# Editing a minibinder against a Wilnyevirus minor tail protein

A histidine sits in a loop of the Wilnyevirus minor tail protein, beside a helical stretch that mixes hydrophobic and acidic side chains. This is the site facing an 84-residue minibinder. All structures and binding effects described here are inferred by computation, and none has been measured.

Target sequence: MSWQVELTKSLDEEGIVAYDVLDSTGHSLRVDVGTRQAIEIYRRGSAIGFSILEWDETGGLISEEHHTSIGLGEPTPVTIPLLVDITTSIYSEYE

Starting binder: DRRRQFRRLRIELRILRAQFNFVPANSPEEDFEFAEGIFELIEVIFEYVEYNEDNGDDIDFDFVFEILEVIAELLEELLRRRQQ

The two are predicted to dock like this:
């Protein structure tokens, strides 16, 4: 079971909807927040990264704010709670 | 703008706190409790800023940001040492 699937399930238990996104860099997970913004969760090398994306009214990406990556290698069932904690912490800034 | 910078810093500090709490190295419990005390102080600072902002009071945001960034750098270094 992939880390994206496990994280999505864990976030759903917290009442947070996450969905899969495929782009030129591969699969990532997104959580919509605020107005036209999203948390993007992705693997960067041996780490998991978190970014905040913002789009304008026409759907054009106008901001991508990168945050510290977690250098834990491939996410495992043990590391999923950490990713949930980080995601919910970011999510709460937009509530 | 100042509000975006403030939010960015707050998110970074919360990410750092999560890392501290997840897998402490083989370090004394006192160091862990000290770091938690600092994070709680940081949250009080954020609440103070938000309160004064809501009430229209002047806050020296540059000073607050400088202090919090220094604290964040020190905590990041401490985290690196705990993970060795």

The binder's first helix lies along the target's H67 loop and the helical surface from T79 to Y94. Edits always name binder residues, and each trial is made on, and compared with, the best design so far.

## Trial 1: R7E+I15F

Q: In the binder's first helix, R7 rests against target Y94, and I15 against target H67 and I86. What follows from R7E+I15F?

A: The pair is predicted to be severely damaging, and the starting design stays. No reliable binding arrangement emerges. Phenylalanine may be too bulky, or glutamate may be repelled near target E93, but the trial cannot separate these possibilities.

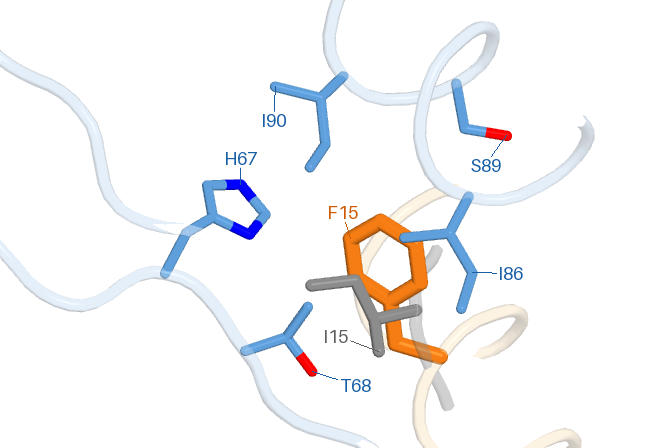
I15F near target H67, I86 and I90, with the old side chain gray, the new one orange and target residues blue. Throughout, dashed lines are the polar contacts of just the one model drawn; the discussion ignores those that don't recur across predictions.

## Trial 2: E76Q+R80T

Q: Binder E76 and R80, in the third helix, have no lasting contact with the target. How does E76Q+R80T fare?

A: It ranks better, and both edits are carried forward. Neither new side chain holds a contact either, so the interface offers no explanation for the gain.

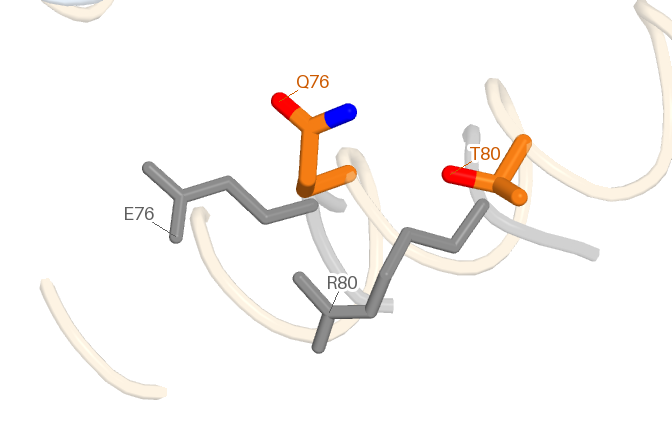
E76Q+R80T, with no target residue near enough to draw.

## Trial 3: E12D+R14E

Q: In the first helix, E12 hydrogen-bonds to target H67 and T68, including the T68 backbone. R14 forms a salt bridge with target E93 and a hydrogen bond to S92. What does E12D+R14E do?

A: The calculation strongly disfavors it and cannot place the binder with confidence, so it is dropped. The shorter aspartate may fall short of the loop, while the charge reversal would set one acid against another.

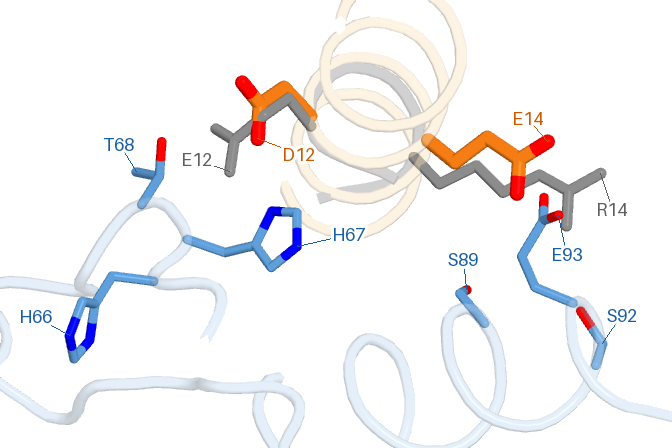
E12D+R14E laid onto the earlier design's pose, near target H67, T68, S92 and E93.

## Trial 4: Q19I

Q: Binder Q19, further along the first helix, lies against I70 in the target's loop. How does Q19I compare?

A: It ranks far better and joins the best design so far. I19 still meets target I70, and a hydrocarbon side chain probably suits that hydrophobic neighbor better than an amide does.

The wider interface also adjusts. Binder Q76 now hydrogen-bonds to the backbone of target S69 and G71, and binder I11 reaches target Y94. Binder R7 loses a salt bridge to target E65, R8 a hydrogen bond to the target's H66 backbone, and E12 its snug fit against target H67.

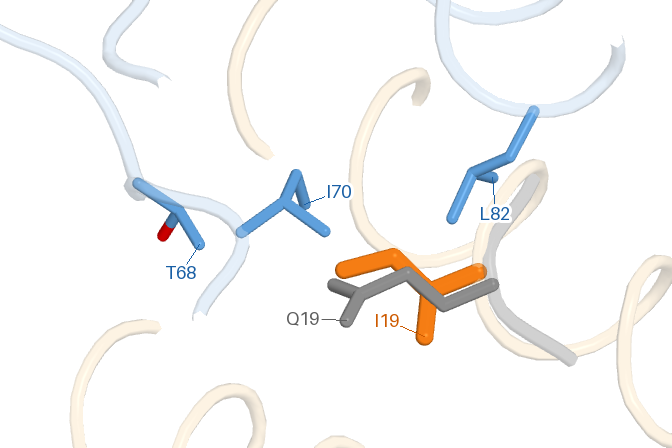
Q19I beside target T68, I70 and L82.

## Trial 5: R14F+F22M

Q: Binder R14 lies along target S89 and pairs with E93. Two turns on, binder F22 covers target V78, T79 and L82. What is predicted for R14F+F22M?

A: Substantial damage is predicted, and neither edit is kept. F14 touches target S89 and E93 but cannot form a salt bridge, while M22 retains only target L82. Binder I15 also parts from target I86. Lost charge pairing and reduced hydrophobic cover could both contribute.

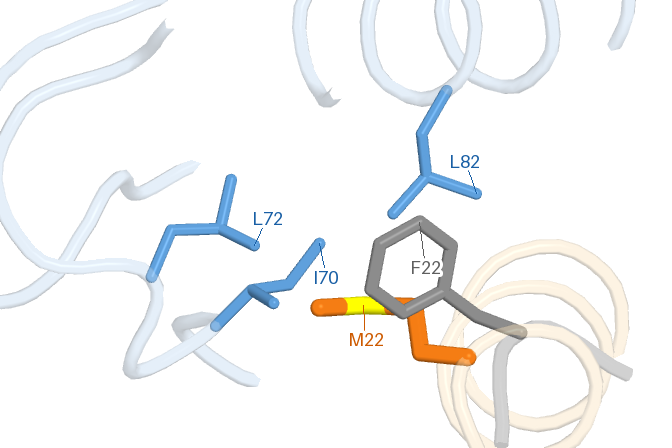
F22M near target I70, L72 and L82, with the old binder laid onto the new pose.

## Trial 6: A18S+L79Y

Q: Binder A18, in the first helix, nestles against target D85 and I86. Binder L79, in the third, meets target L72. Where does A18S+L79Y rank?

A: It ranks worse and is set aside. S18 hydrogen-bonds to target D85 but gives up I86, and Y79 still meets target L72. The new bond may not repay the lost hydrophobic contact, though the larger tyrosine could also be responsible.

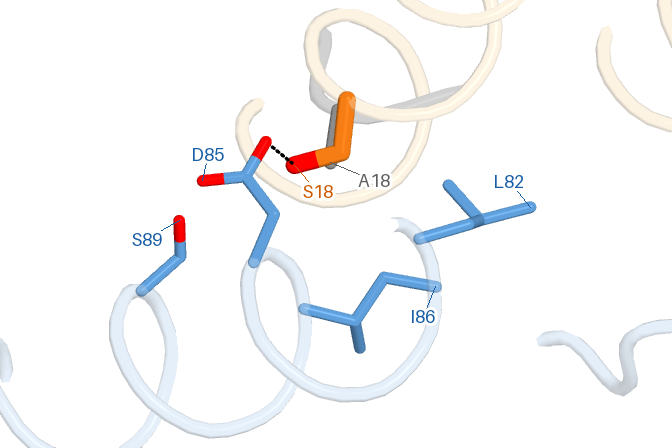
A18S among target L82, D85, I86 and S89.

## Trial 7: E12V+A18S

Q: Binder E12 hydrogen-bonds to the target loop at H67 and T68, and binder A18 touches target D85 and I86. What happens with E12V+A18S?

A: This combination is heavily disfavored by the calculation and is discarded. S18 hydrogen-bonds to target D85 and S89, again without I86. V12 only grazes target H67, and binder I15 loses that histidine. Valine cannot replace glutamate's hydrogen bonds, which plausibly accounts for part of the drop, although neither edit is isolated.

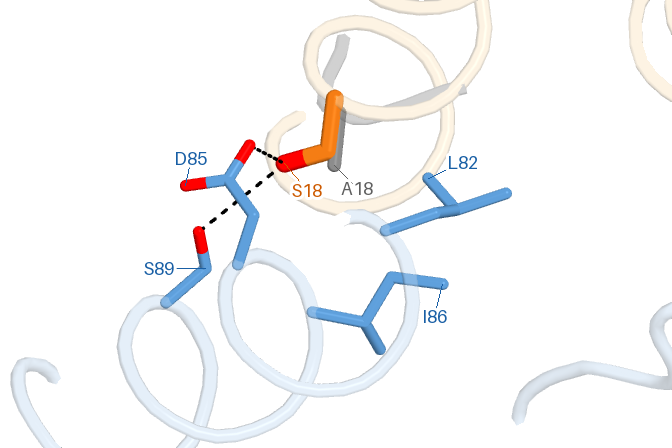
A18S with target D85, I86 and S89 nearby.

## Trial 8: R14E

Q: Binder R14 rests on target S89 and forms a salt bridge with E93. What is the effect of R14E alone?

A: The variant ranks worse, so arginine stays. E14 keeps target S89 but loses E93, consistent with a preference for positive charge beside that acid. The penalty is milder than in trial 3, hinting that E12D added to the damage there, although the parent designs differ.

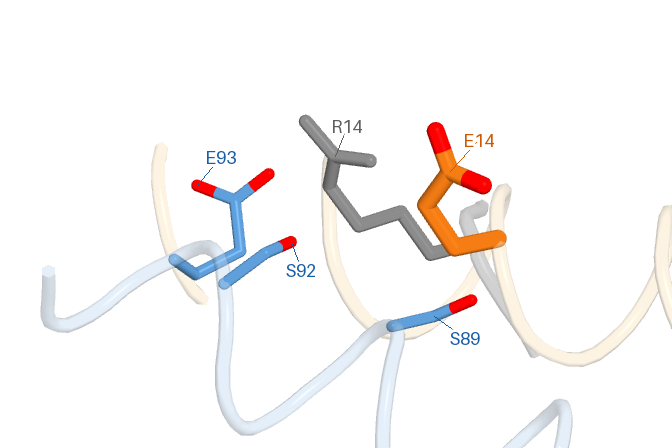
R14E near target S89, S92 and E93.

## Trial 9: F65N

Q: Binder F65, in the third helix, brushes target H66 and H67. How does the calculation treat F65N?

A: The edit is predicted to be tolerated, ranking about the same, and is not adopted. N65 has no persistent target contact, while binder R8 regains its hydrogen bond to the target's H66 backbone. The ring's light contact appears to contribute little.

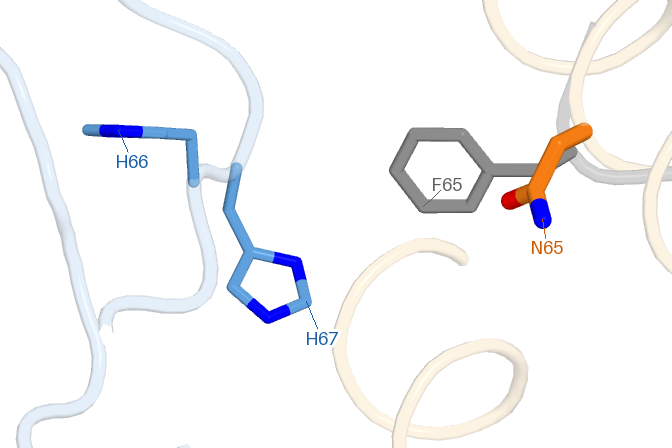
F65N beside target H66 and H67.

## Trial 10: I11N

Q: Binder I11, in the first helix, sits among target H67, I90, E93 and Y94. What comes of I11N?

A: It ranks far worse, with no dependable model of the complex, and I11 is retained. Asparagine is similar in size but polar. Burying its amide against target I90 and Y94 would probably cost hydration without supplying the hydrophobic fit of isoleucine.

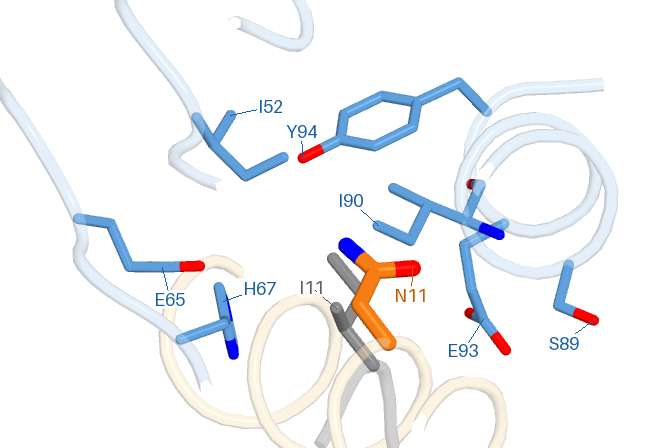
I11N laid onto the earlier design's pose, among target H67, I90, E93 and Y94.

## Trial 11: R7M

Q: Binder R7 now lies along target E93 and Y94. How does R7M rank?

A: It ranks far worse and is left behind. M7 touches the same target residues, so its own contacts do not explain the fall. Losing positive charge near target E93 may matter, as may the disappearance of binder E12's hydrogen bond to the target's T68 backbone.

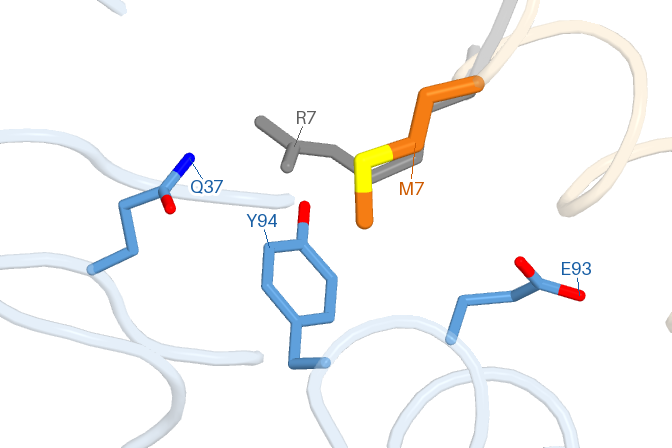
R7M near target Q37, E93 and Y94.

## Trial 12: I15V+A72L

Q: Binder I15 bridges target H67, T68, I86 and I90, while binder A72, in the third helix, sits against target T68. What is expected from I15V+A72L?

A: The pair is predicted to be very damaging and is not kept. V15 holds target T68 and I86 but loses H67 and I90. The binder's new L72 merely skims target S69, and backbone hydrogen bonds to target T68 and G71 vanish. Valine may leave a gap while leucine pushes the loop away, but their shares are unknown.

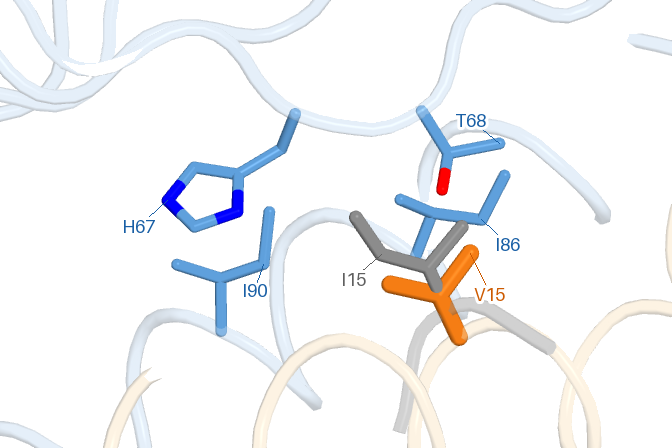
I15V among target H67, T68, I86 and I90.

## Trial 13: R7E+T80Y

Q: Binder R7 contacts target E93 and Y94, and binder T80, near the end of the third helix, lightly touches target L72. How does R7E+T80Y do?

A: The calculation disfavors it, leaving the best design so far unchanged. E7 makes no lasting contact, Y80 stays peripheral, and binder I11 loses target E93. Every replacement of R7 tried removes its positive charge and ranks worse, suggesting that the charge helps, although only R7M is tested alone.

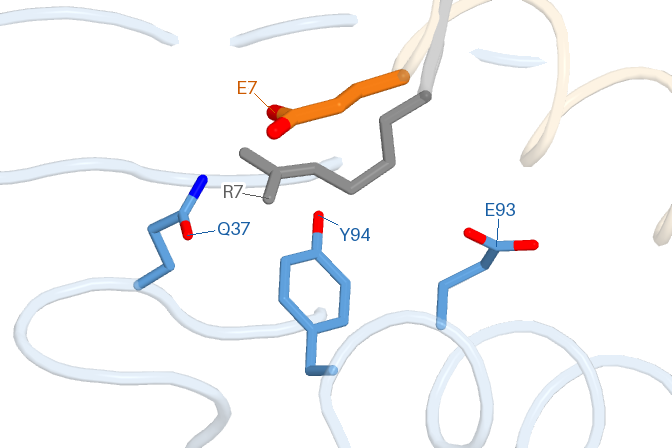
R7E near target Q37, E93 and Y94.

## Trial 14: R4T+A18D

Q: Binder R4, early in the first helix, forms a salt bridge with target E54. Binder A18 rests against target D85 and I86. What does R4T+A18D bring?

A: It is predicted to be advantageous, and both edits are carried forward. T4 gives up the salt bridge and just brushes target E65. D18 hydrogen-bonds to target S89 and, unlike serine, keeps contact with I86. That combination may offset the like charge of nearby target D85, but neither edit can be credited alone.

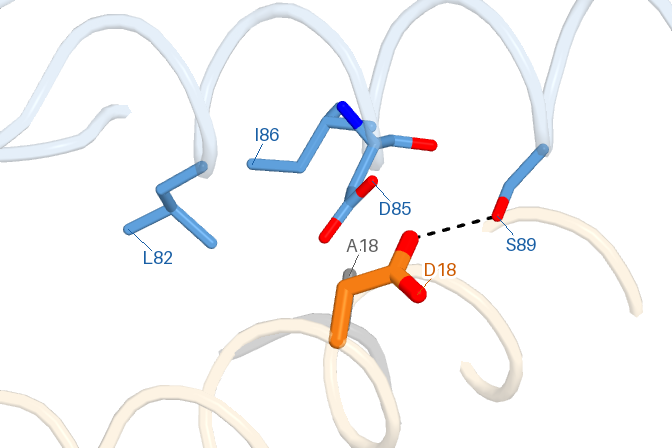
A18D among target L82, D85, I86 and S89.

## Trial 15: E33P+R81K

Q: Binder E33, in the second helix, and R81, in the third, make no sustained target contact. What does E33P+R81K change?

A: The ranking hardly moves, so the pair counts as tolerated but is not taken up. Neither new residue engages the target, which fits the neutral prediction.

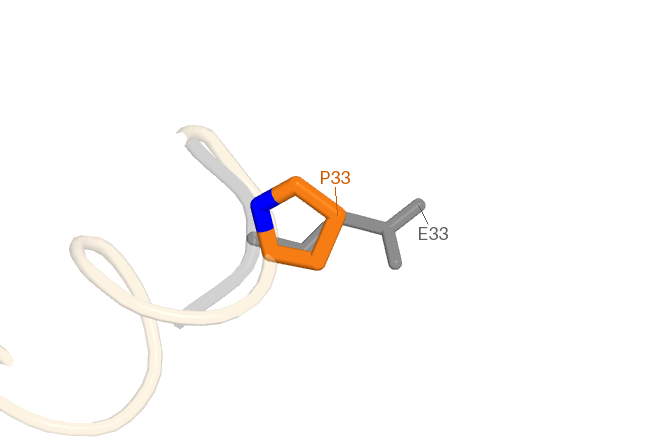
E33P, with no target residue close enough to show.

## Trial 16: E12R+R14K

Q: Binder E12 hydrogen-bonds to target H67 and T68, and binder R14 touches target S89 and pairs with E93. How does E12R+R14K compare?

A: It ranks far worse and is dropped. R12 reaches the target's H67 backbone but loses T68. K14 leaves target E93 for a salt bridge with D85 and a hydrogen bond to S89, and binder R7 loses target Y94. The new bonds apparently fail to replace the old network, though either edit could dominate.

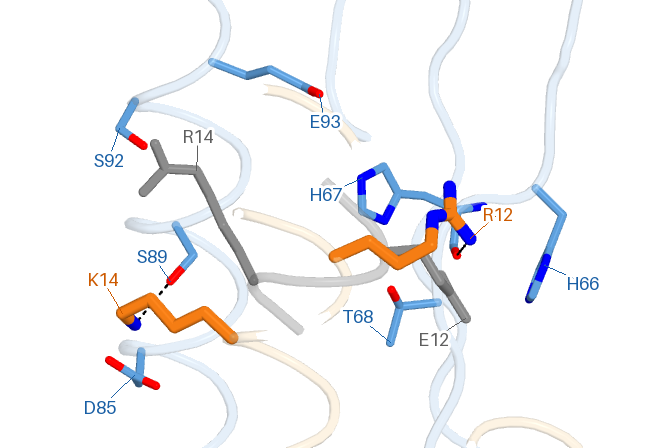
E12R+R14K near target H67, T68, D85, S89 and E93.

## The final design

The overall best comes from trial 14 and carries R4T+A18D+Q19I+E76Q+R80T. It ranks far better than the start, with a confidently predicted interface.

Final binder: DRRTQFRRLRIELRILRDIFNFVPANSPEEDFEFAEGIFELIEVIFEYVEYNEDNGDDIDFDFVFEILEVIAELLQELLTRRQQ

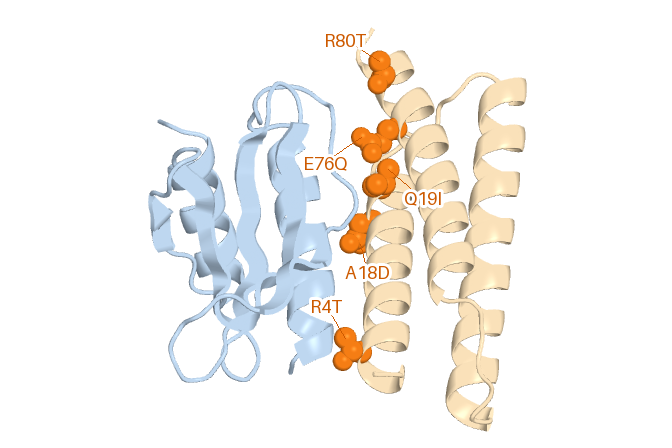
The final complex, with the target pale blue, the binder pale orange and side chains that differ from the start as orange spheres.

## What the predictions favor

The binder's first helix carries most of the interface. The clearest single-edit evidence favors isoleucine at binder position 11, against target I90 and Y94, and at 19, against target I70. Paired edits also support keeping binder I15 against target H67 and I86, and binder F22 against target T79 and L82.

Around that hydrophobic strip, the predictions favor arginine at binder positions 7 and 14, near target E93. Glutamate at 12 supplies hydrogen bonds to target H67 and T68, although its replacements are tested only in pairs. Binder D18 bonds to target S89 and binder Q76 to the target's loop backbone, but each arrives with a partner edit, so their separate value is uncertain.

The calculations argue against a polar residue at binder position 11, removing the positive charge at 7 or reversing it at 14. More tentatively, they discourage resizing I15 or giving up E12's bonds to the loop. Binder positions 33, 65 and 81 appear to leave room for change.